Q: The target is a y4mF family transcriptional regulator from Eubacteriales.

Target sequence: MDPRIKDIGKRIKQARKEHSLSQADLADKMNVSTSYISDIENGKINFSLDTIMRLTESLQISADWLLQTDTPYVKNIHAAEIDNLLSDCTS

Starting nanobody, numbered sequentially along its chain: QVQLQESGGGLVQAGGSLRLSCAASGNISSIDTMGWYRQAPGKEREFVAGIYDGRTNYADSVKGRFTISRDNAKNTVYLQMNSLKPEDTAVYYCAAQDGSTDEQYWGQGTQVTVSS

This is the structural model for those sequences.
């Protein structure tokens, strides 16, 4: 299992706890089983795009925050390079 | 093992106030979330209020009327219920969650009855 999946699961658990939700509560909000939430939080299953969208809605978090990794790309914030490339394309 | 003991329930007239208490005992060092749920006759148990790391959350139906607080020294959570309505009539359950195992613990419940 990709270790990034385990880290994302930990962030899901943190966000759930910050909303004072049990795993059963989150499962109800997402219309899934409690065991599905447990599997997600413990990194036992991969995430679909649909699952990510429903989690971010239910927990009022951004996909960027949820999916972040400790890769250099995230830490460097390549937004400035992307903005420069986009500026070149607009003319 | 964690034990939760609720107290403070009873009968109150609409518009009145009531304060619930829930004391936690046992192996409580890793309990990080405490809160309240309620269950009215014939309905599913529903979330009322919770507290995690000093952050509070409320069901929409009780926002502005109920206040949750926690005394960490006593490992006790409180629910101050103001402006009570007949719709608040339910058995109120204290809940606690272990931050390490995700195990959810429940109290025995305390009856709150709001008469019109």
């Amino acid at each position: 299992m990709d270790p990034r999946i385990k880290d994302i699961g930990k962030r899901i658990k943190q966000a759930r706890k910050e909303h004072s939700l049990s795993q059963a509560d989150l499962a109800d909000k997402m219309n899934v089983s409690t065991s599905y939430i447990s599997d997600i939080e413990n990194g036992k299953i991969n995430f679909s795009l649909d699952t990510i969208m429903r989690l971010t809605e239910s927990l009022q978090i951004s996909a960027d925050w949820l999916l972040q990794t400790d890769t250099p790309y995230v830490k460097n914030i390549h937004a400035a390079e992307i903005d420069n490339l986009l500026s070149d394309c607009t003319s | 093992q964690v034990q939760l003991q609720e107290s403070g329930g009873g009968l109150v007239q609409a518009g009145g106030s009531l304060r619930l208490s829930c004391a936690a005992s046992g192996n409580i060092s890793s309990i990080d979330t405490m809160g309240w749920y309620r269950q009215a006759p014939g309905k599913e148990r529903e979330f009322v209020a919770g507290i995690y790391d000093g952050r509070t959350n409320y069901a929409d139906s009780v926002k502005g009327r109920f206040t949750i607080s926690r005394d960490n020294a006593k490992n006790t959570v409180y629910l101050q219920m103001n402006s009570l309505k007949p719709e608040d009539t339910a058995v109120y359950y204290c809940a606690a969650q272990d931050g390490s195992t995700d195990e959810q613990y429940w109290g025995q419940g305390t009856q709150v009855t709001v008469s019109s």

A: Every structure and binding outcome here is a computational prediction, not an experimental measurement.

Q: What does D32→L + N57→H, in the binder's CDR1 and CDR2, do?

A: It is predicted to impair binding. It removes D32's salt bridge to target K17 and N57's hydrogen bonds to target E18 and S20. Either loss could matter, but the model cannot place this design reliably.

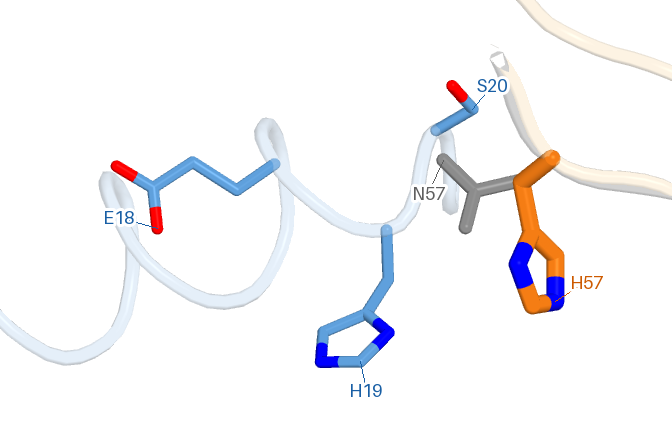
N57→H overlaid on the earlier pose, with the old side chain gray, the new one orange, and target E18, H19 and S20 blue. Only one of the repeated predictions is pictured each time, with dashes for its possible hydrogen bonds; the description keeps to bonds found in a majority of the models.

Q: And Q104→R in CDR3?

A: Predicted binding is about unchanged, so the starting design stays. Arginine gains a salt bridge to target D25 and a hydrogen bond to the target's S20 backbone. Meanwhile binder Q97 loses its hydrogen bonds to target R16 and K17, perhaps cancelling the benefit.

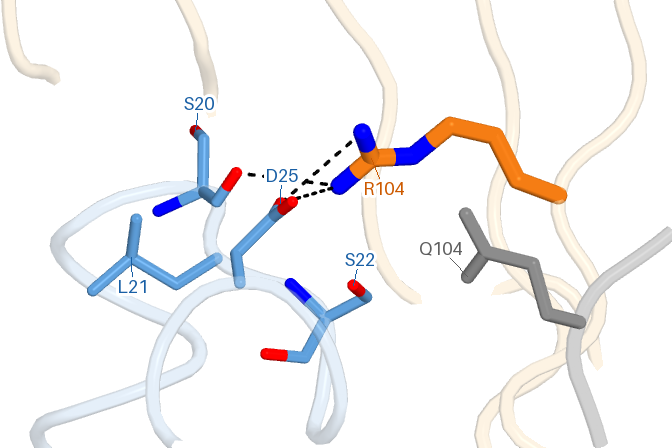
Q104→R beside target S20, L21, S22 and D25.

Q: What about T33→S + Q97→I, in CDR1 and CDR3?

A: This design is predicted to bind more tightly and becomes the running best. Where T33 rests on target S20, serine lies against target K17 and hydrogen-bonds to its backbone. Isoleucine trades glutamine's hydrogen bonds for packing across target K17, S20, L21 and S22.

The binder also shifts, bringing its M34 and G35 backbones into hydrogen bonds with target S20. A snugger fit may explain the gain, though neither substitution can be credited alone.

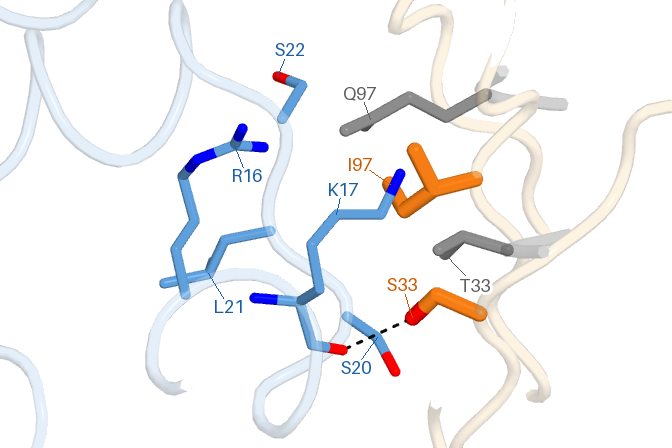
T33→S + Q97→I with target R16, K17, S20, L21 and S22.

Q: How does adding G50→H + D102→M, in CDR2 and CDR3, fare?

A: It is computed to be strongly unfavorable, and no dependable pose emerges. Histidine may crowd target E18 and S20, which glycine only grazes, while methionine cannot keep D102's salt bridge to target R16.

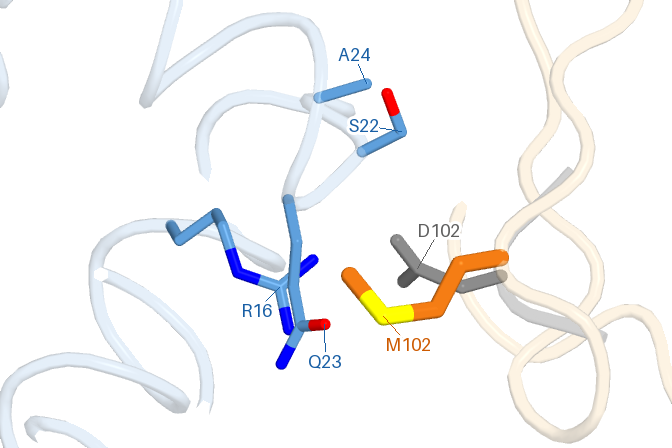
D102→M overlaid on the earlier pose, near target R16, S22, Q23 and A24.

Q: What happens with N57→A in CDR2?

A: It is predicted to improve binding and is carried forward. In the shifted pose, asparagine only brushes target E18 and H19, as does alanine, so the contacts leave the gain unexplained.

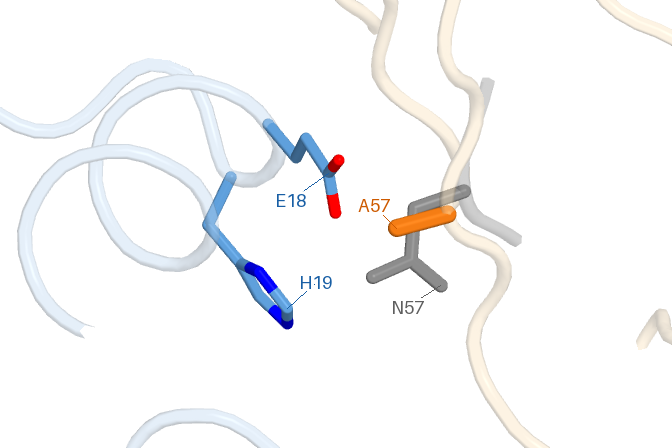
N57→A near target E18 and H19.

Q: And T56→Y + A95→Y, in CDR2 and CDR3?

A: By the model, this design is far less likely to bind. T56 has only marginal contact with target E18, and A95 with target S20. The added bulk may not fit, but there is no trustworthy pose to show it.

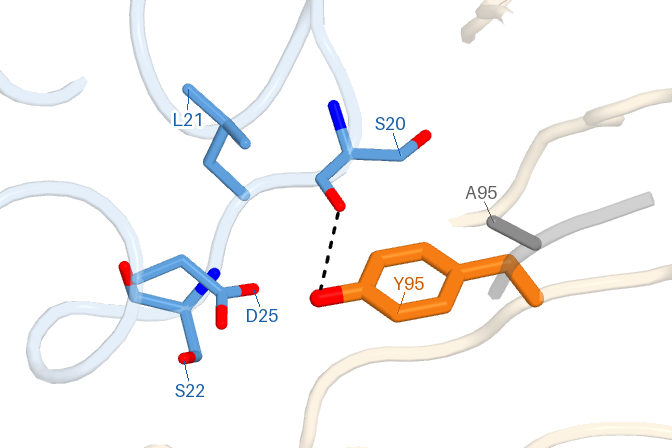
A95→Y with target S20, L21, S22 and D25.

Q: What does G50→N do by itself?

A: It is predicted to be severely damaging, with no reliable placement on the target. Both designs that replace this glycine fare badly, suggesting little room for a side chain beside target E18 and S20.

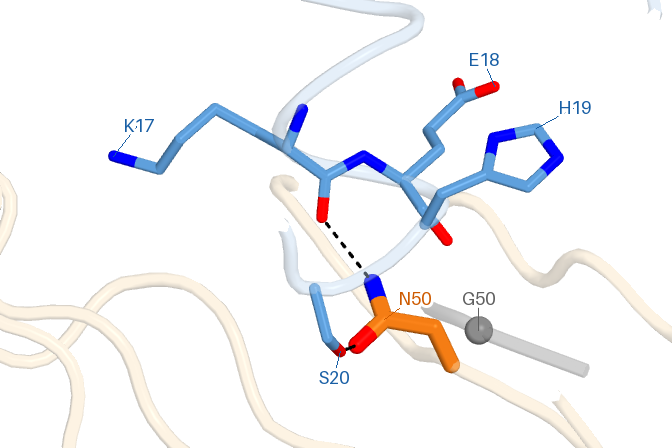
G50→N beside target K17, E18, H19 and S20.

Q: How does Q104→R fare on the present running best?

A: Here it is predicted to be advantageous, and it is kept. Glutamine now hydrogen-bonds to the target's S20 backbone and D25. Arginine retains the backbone bond, while lying against D25 and pairing with its negative charge. Binder R55 also gains packing on target E18. The same substitution is neutral in the starting design, so its value seems to depend on the surrounding residues and pose.

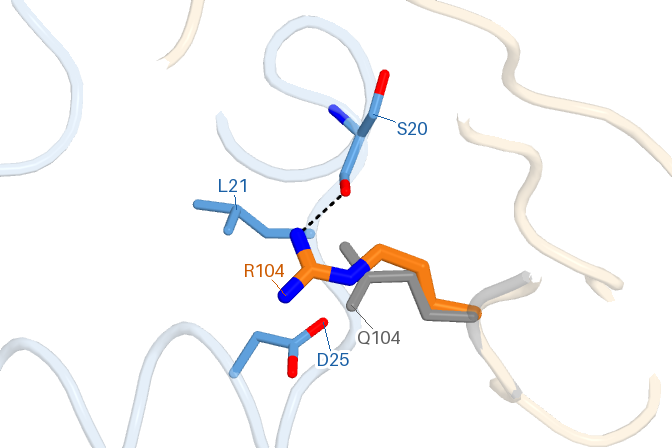
Q104→R with target S20, L21 and D25.

Q: What about A95→Y alone?

A: The design is predicted to bind much more weakly. Tyrosine presses against target S20 and hydrogen-bonds to target D25, contacts well beyond alanine's. But binder G35 loses its bond to target S20, and binder I97 leaves target K17. The ring probably disturbs the surrounding fit.

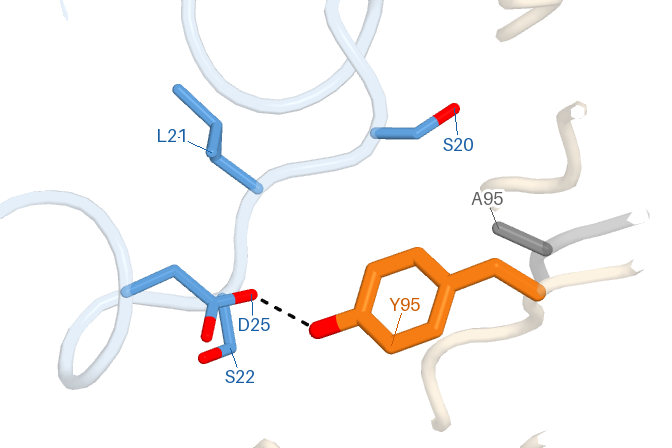
A95→Y near target S20, L21, S22 and D25.

Q: And I97→S + R104→K, both in CDR3?

A: The pair is computed to be very unfavorable. Serine replaces isoleucine's broad packing with a hydrogen bond to target K17. Lysine keeps the salt bridge to target D25, but loses the packing there and the bond to the target's S20 backbone. Polar contacts apparently cannot make up for the lost surface.

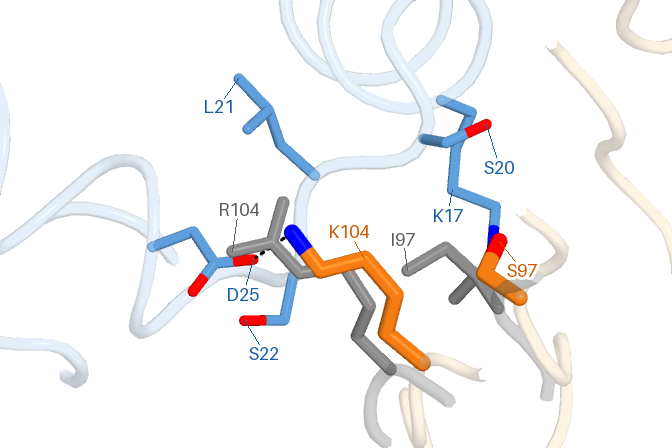
I97→S + R104→K with target K17, S20, L21, S22 and D25.

Q: What does R104→H do?

A: It is predicted to impair binding. Histidine, shorter and mostly uncharged, hydrogen-bonds to target D25 but gives up the salt bridge and the bond to target S20.

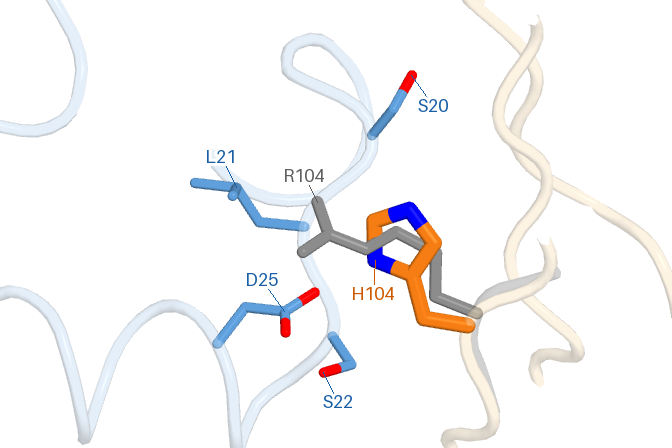
R104→H beside target S20, L21, S22 and D25.

Q: And R104→K alone?

A: This design is predicted to bind more weakly. Lysine keeps both the bond to target S20 and the salt bridge to target D25, but lacks arginine's packing on D25, so charge alone seems insufficient. The larger drop with I97→S included suggests that isoleucine matters too.

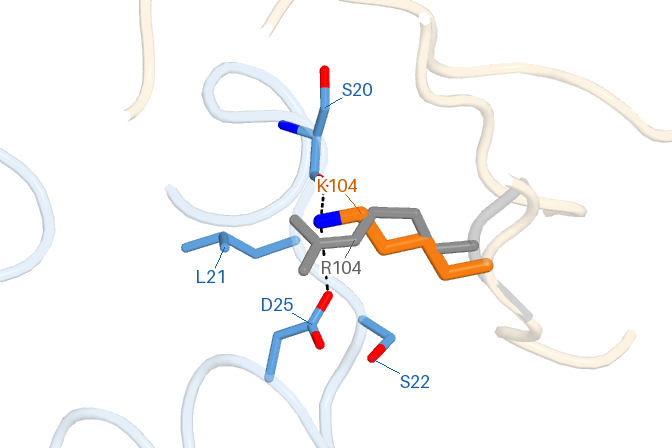
R104→K near target S20, L21, S22 and D25.

Q: How does T56→S in CDR2 fare?

A: It is predicted to be tolerated, without a gain, so T56 stays. Either side chain only skims target E18, and binder R55 loses its packing there at no evident cost.

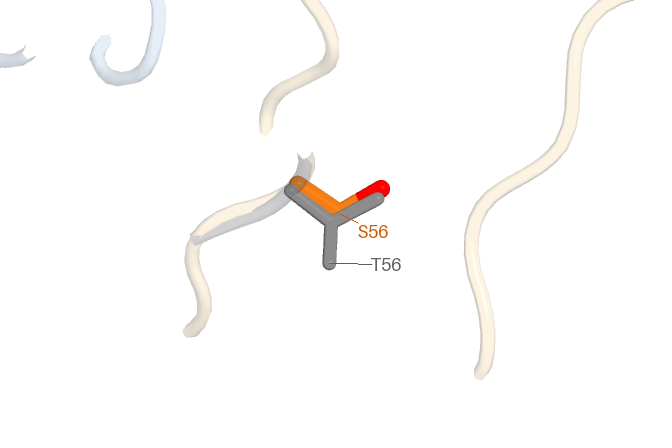
T56→S, with no target residue close enough to draw.

Q: What about S33→Q in CDR1?

A: It is predicted to impair binding greatly. Glutamine still lies on target K17, but hydrogen-bonds to the backbone of target L21 instead. Binder G35 loses its bond to target S20, and binder D102 its salt bridge to target R16. The longer side chain seems to push the interface out of alignment.

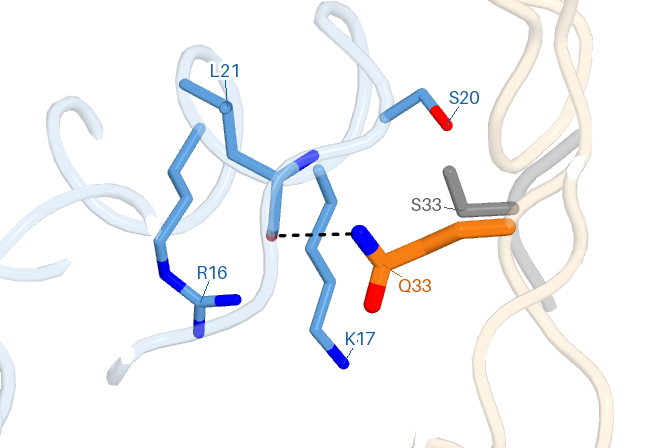
S33→Q with target R16, K17, S20 and L21.

Q: And T56→I?

A: It is computed to be neutral and is not adopted. Isoleucine makes no lasting contact with the target, and threonine very little, consistent with a peripheral position.

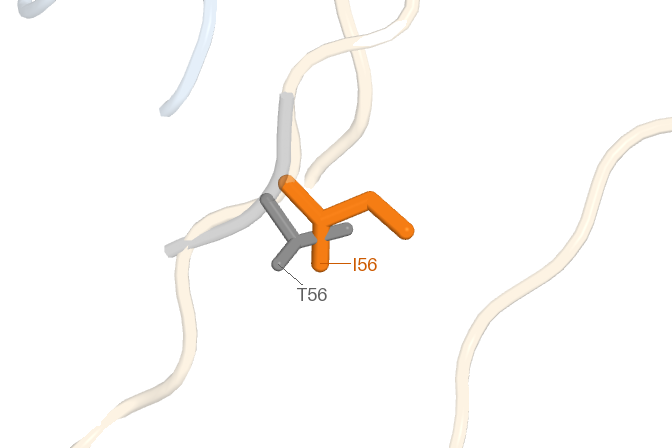
T56→I, with no target residue near enough to show.

Q: What does S33→G do?

A: By the model, the design becomes much less likely to bind, and its pose is uncertain. Glycine removes the side chain that engages target K17 and may also loosen the loop.

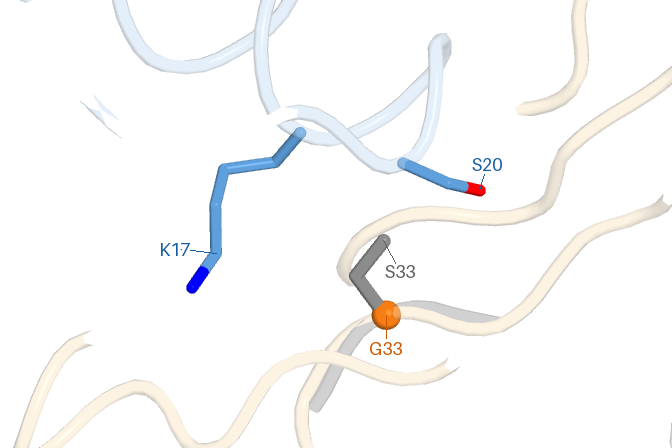
S33→G overlaid on the earlier pose, beside target K17 and S20.

Q: Which design is best overall?

A: The one carrying T33→S + N57→A + Q97→I + Q104→R. It is predicted to bind far more tightly than the start, with a confidently modelled interface.

Its sequence: QVQLQESGGGLVQAGGSLRLSCAASGNISSIDSMGWYRQAPGKEREFVAGIYDGRTAYADSVKGRFTISRDNAKNTVYLQMNSLKPEDTAVYYCAAIDGSTDERYWGQGTQVTVSS

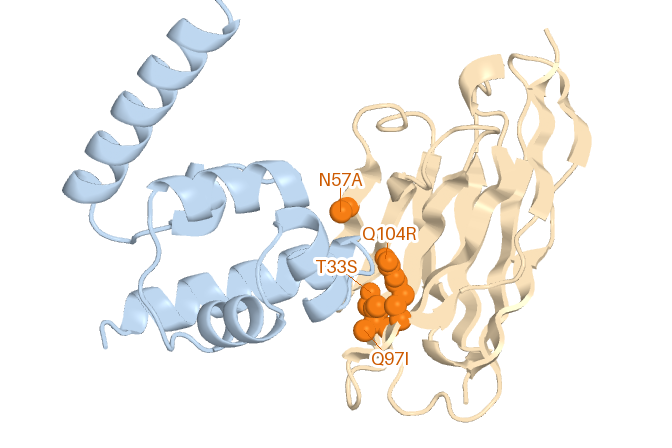
The final complex, with the target pale blue, the binder pale orange and the substituted side chains as orange spheres.

Q: What does this target want from a binder?

A: The predictions favor a close fit around target K17, the S20–S22 loop and D25. On the binder, that means a small hydrogen-bonding serine at 33, a hydrophobic isoleucine at 97 to cover the loop, and arginine at 104 for both charge and packing. Alanine is favored over asparagine at 57, for unclear reasons.

In the final model, binder D32 and D102 pair with target K17 and R16, while binder Y52 and R55 lie against target Q14 and E18, although no design isolates their contributions.

The predictions argue against replacing binder G50, putting a bulky ring at 95, or using glutamine or glycine at 33, whereas position 56 accepts modest changes. New contacts appear to help only when the surrounding fit survives.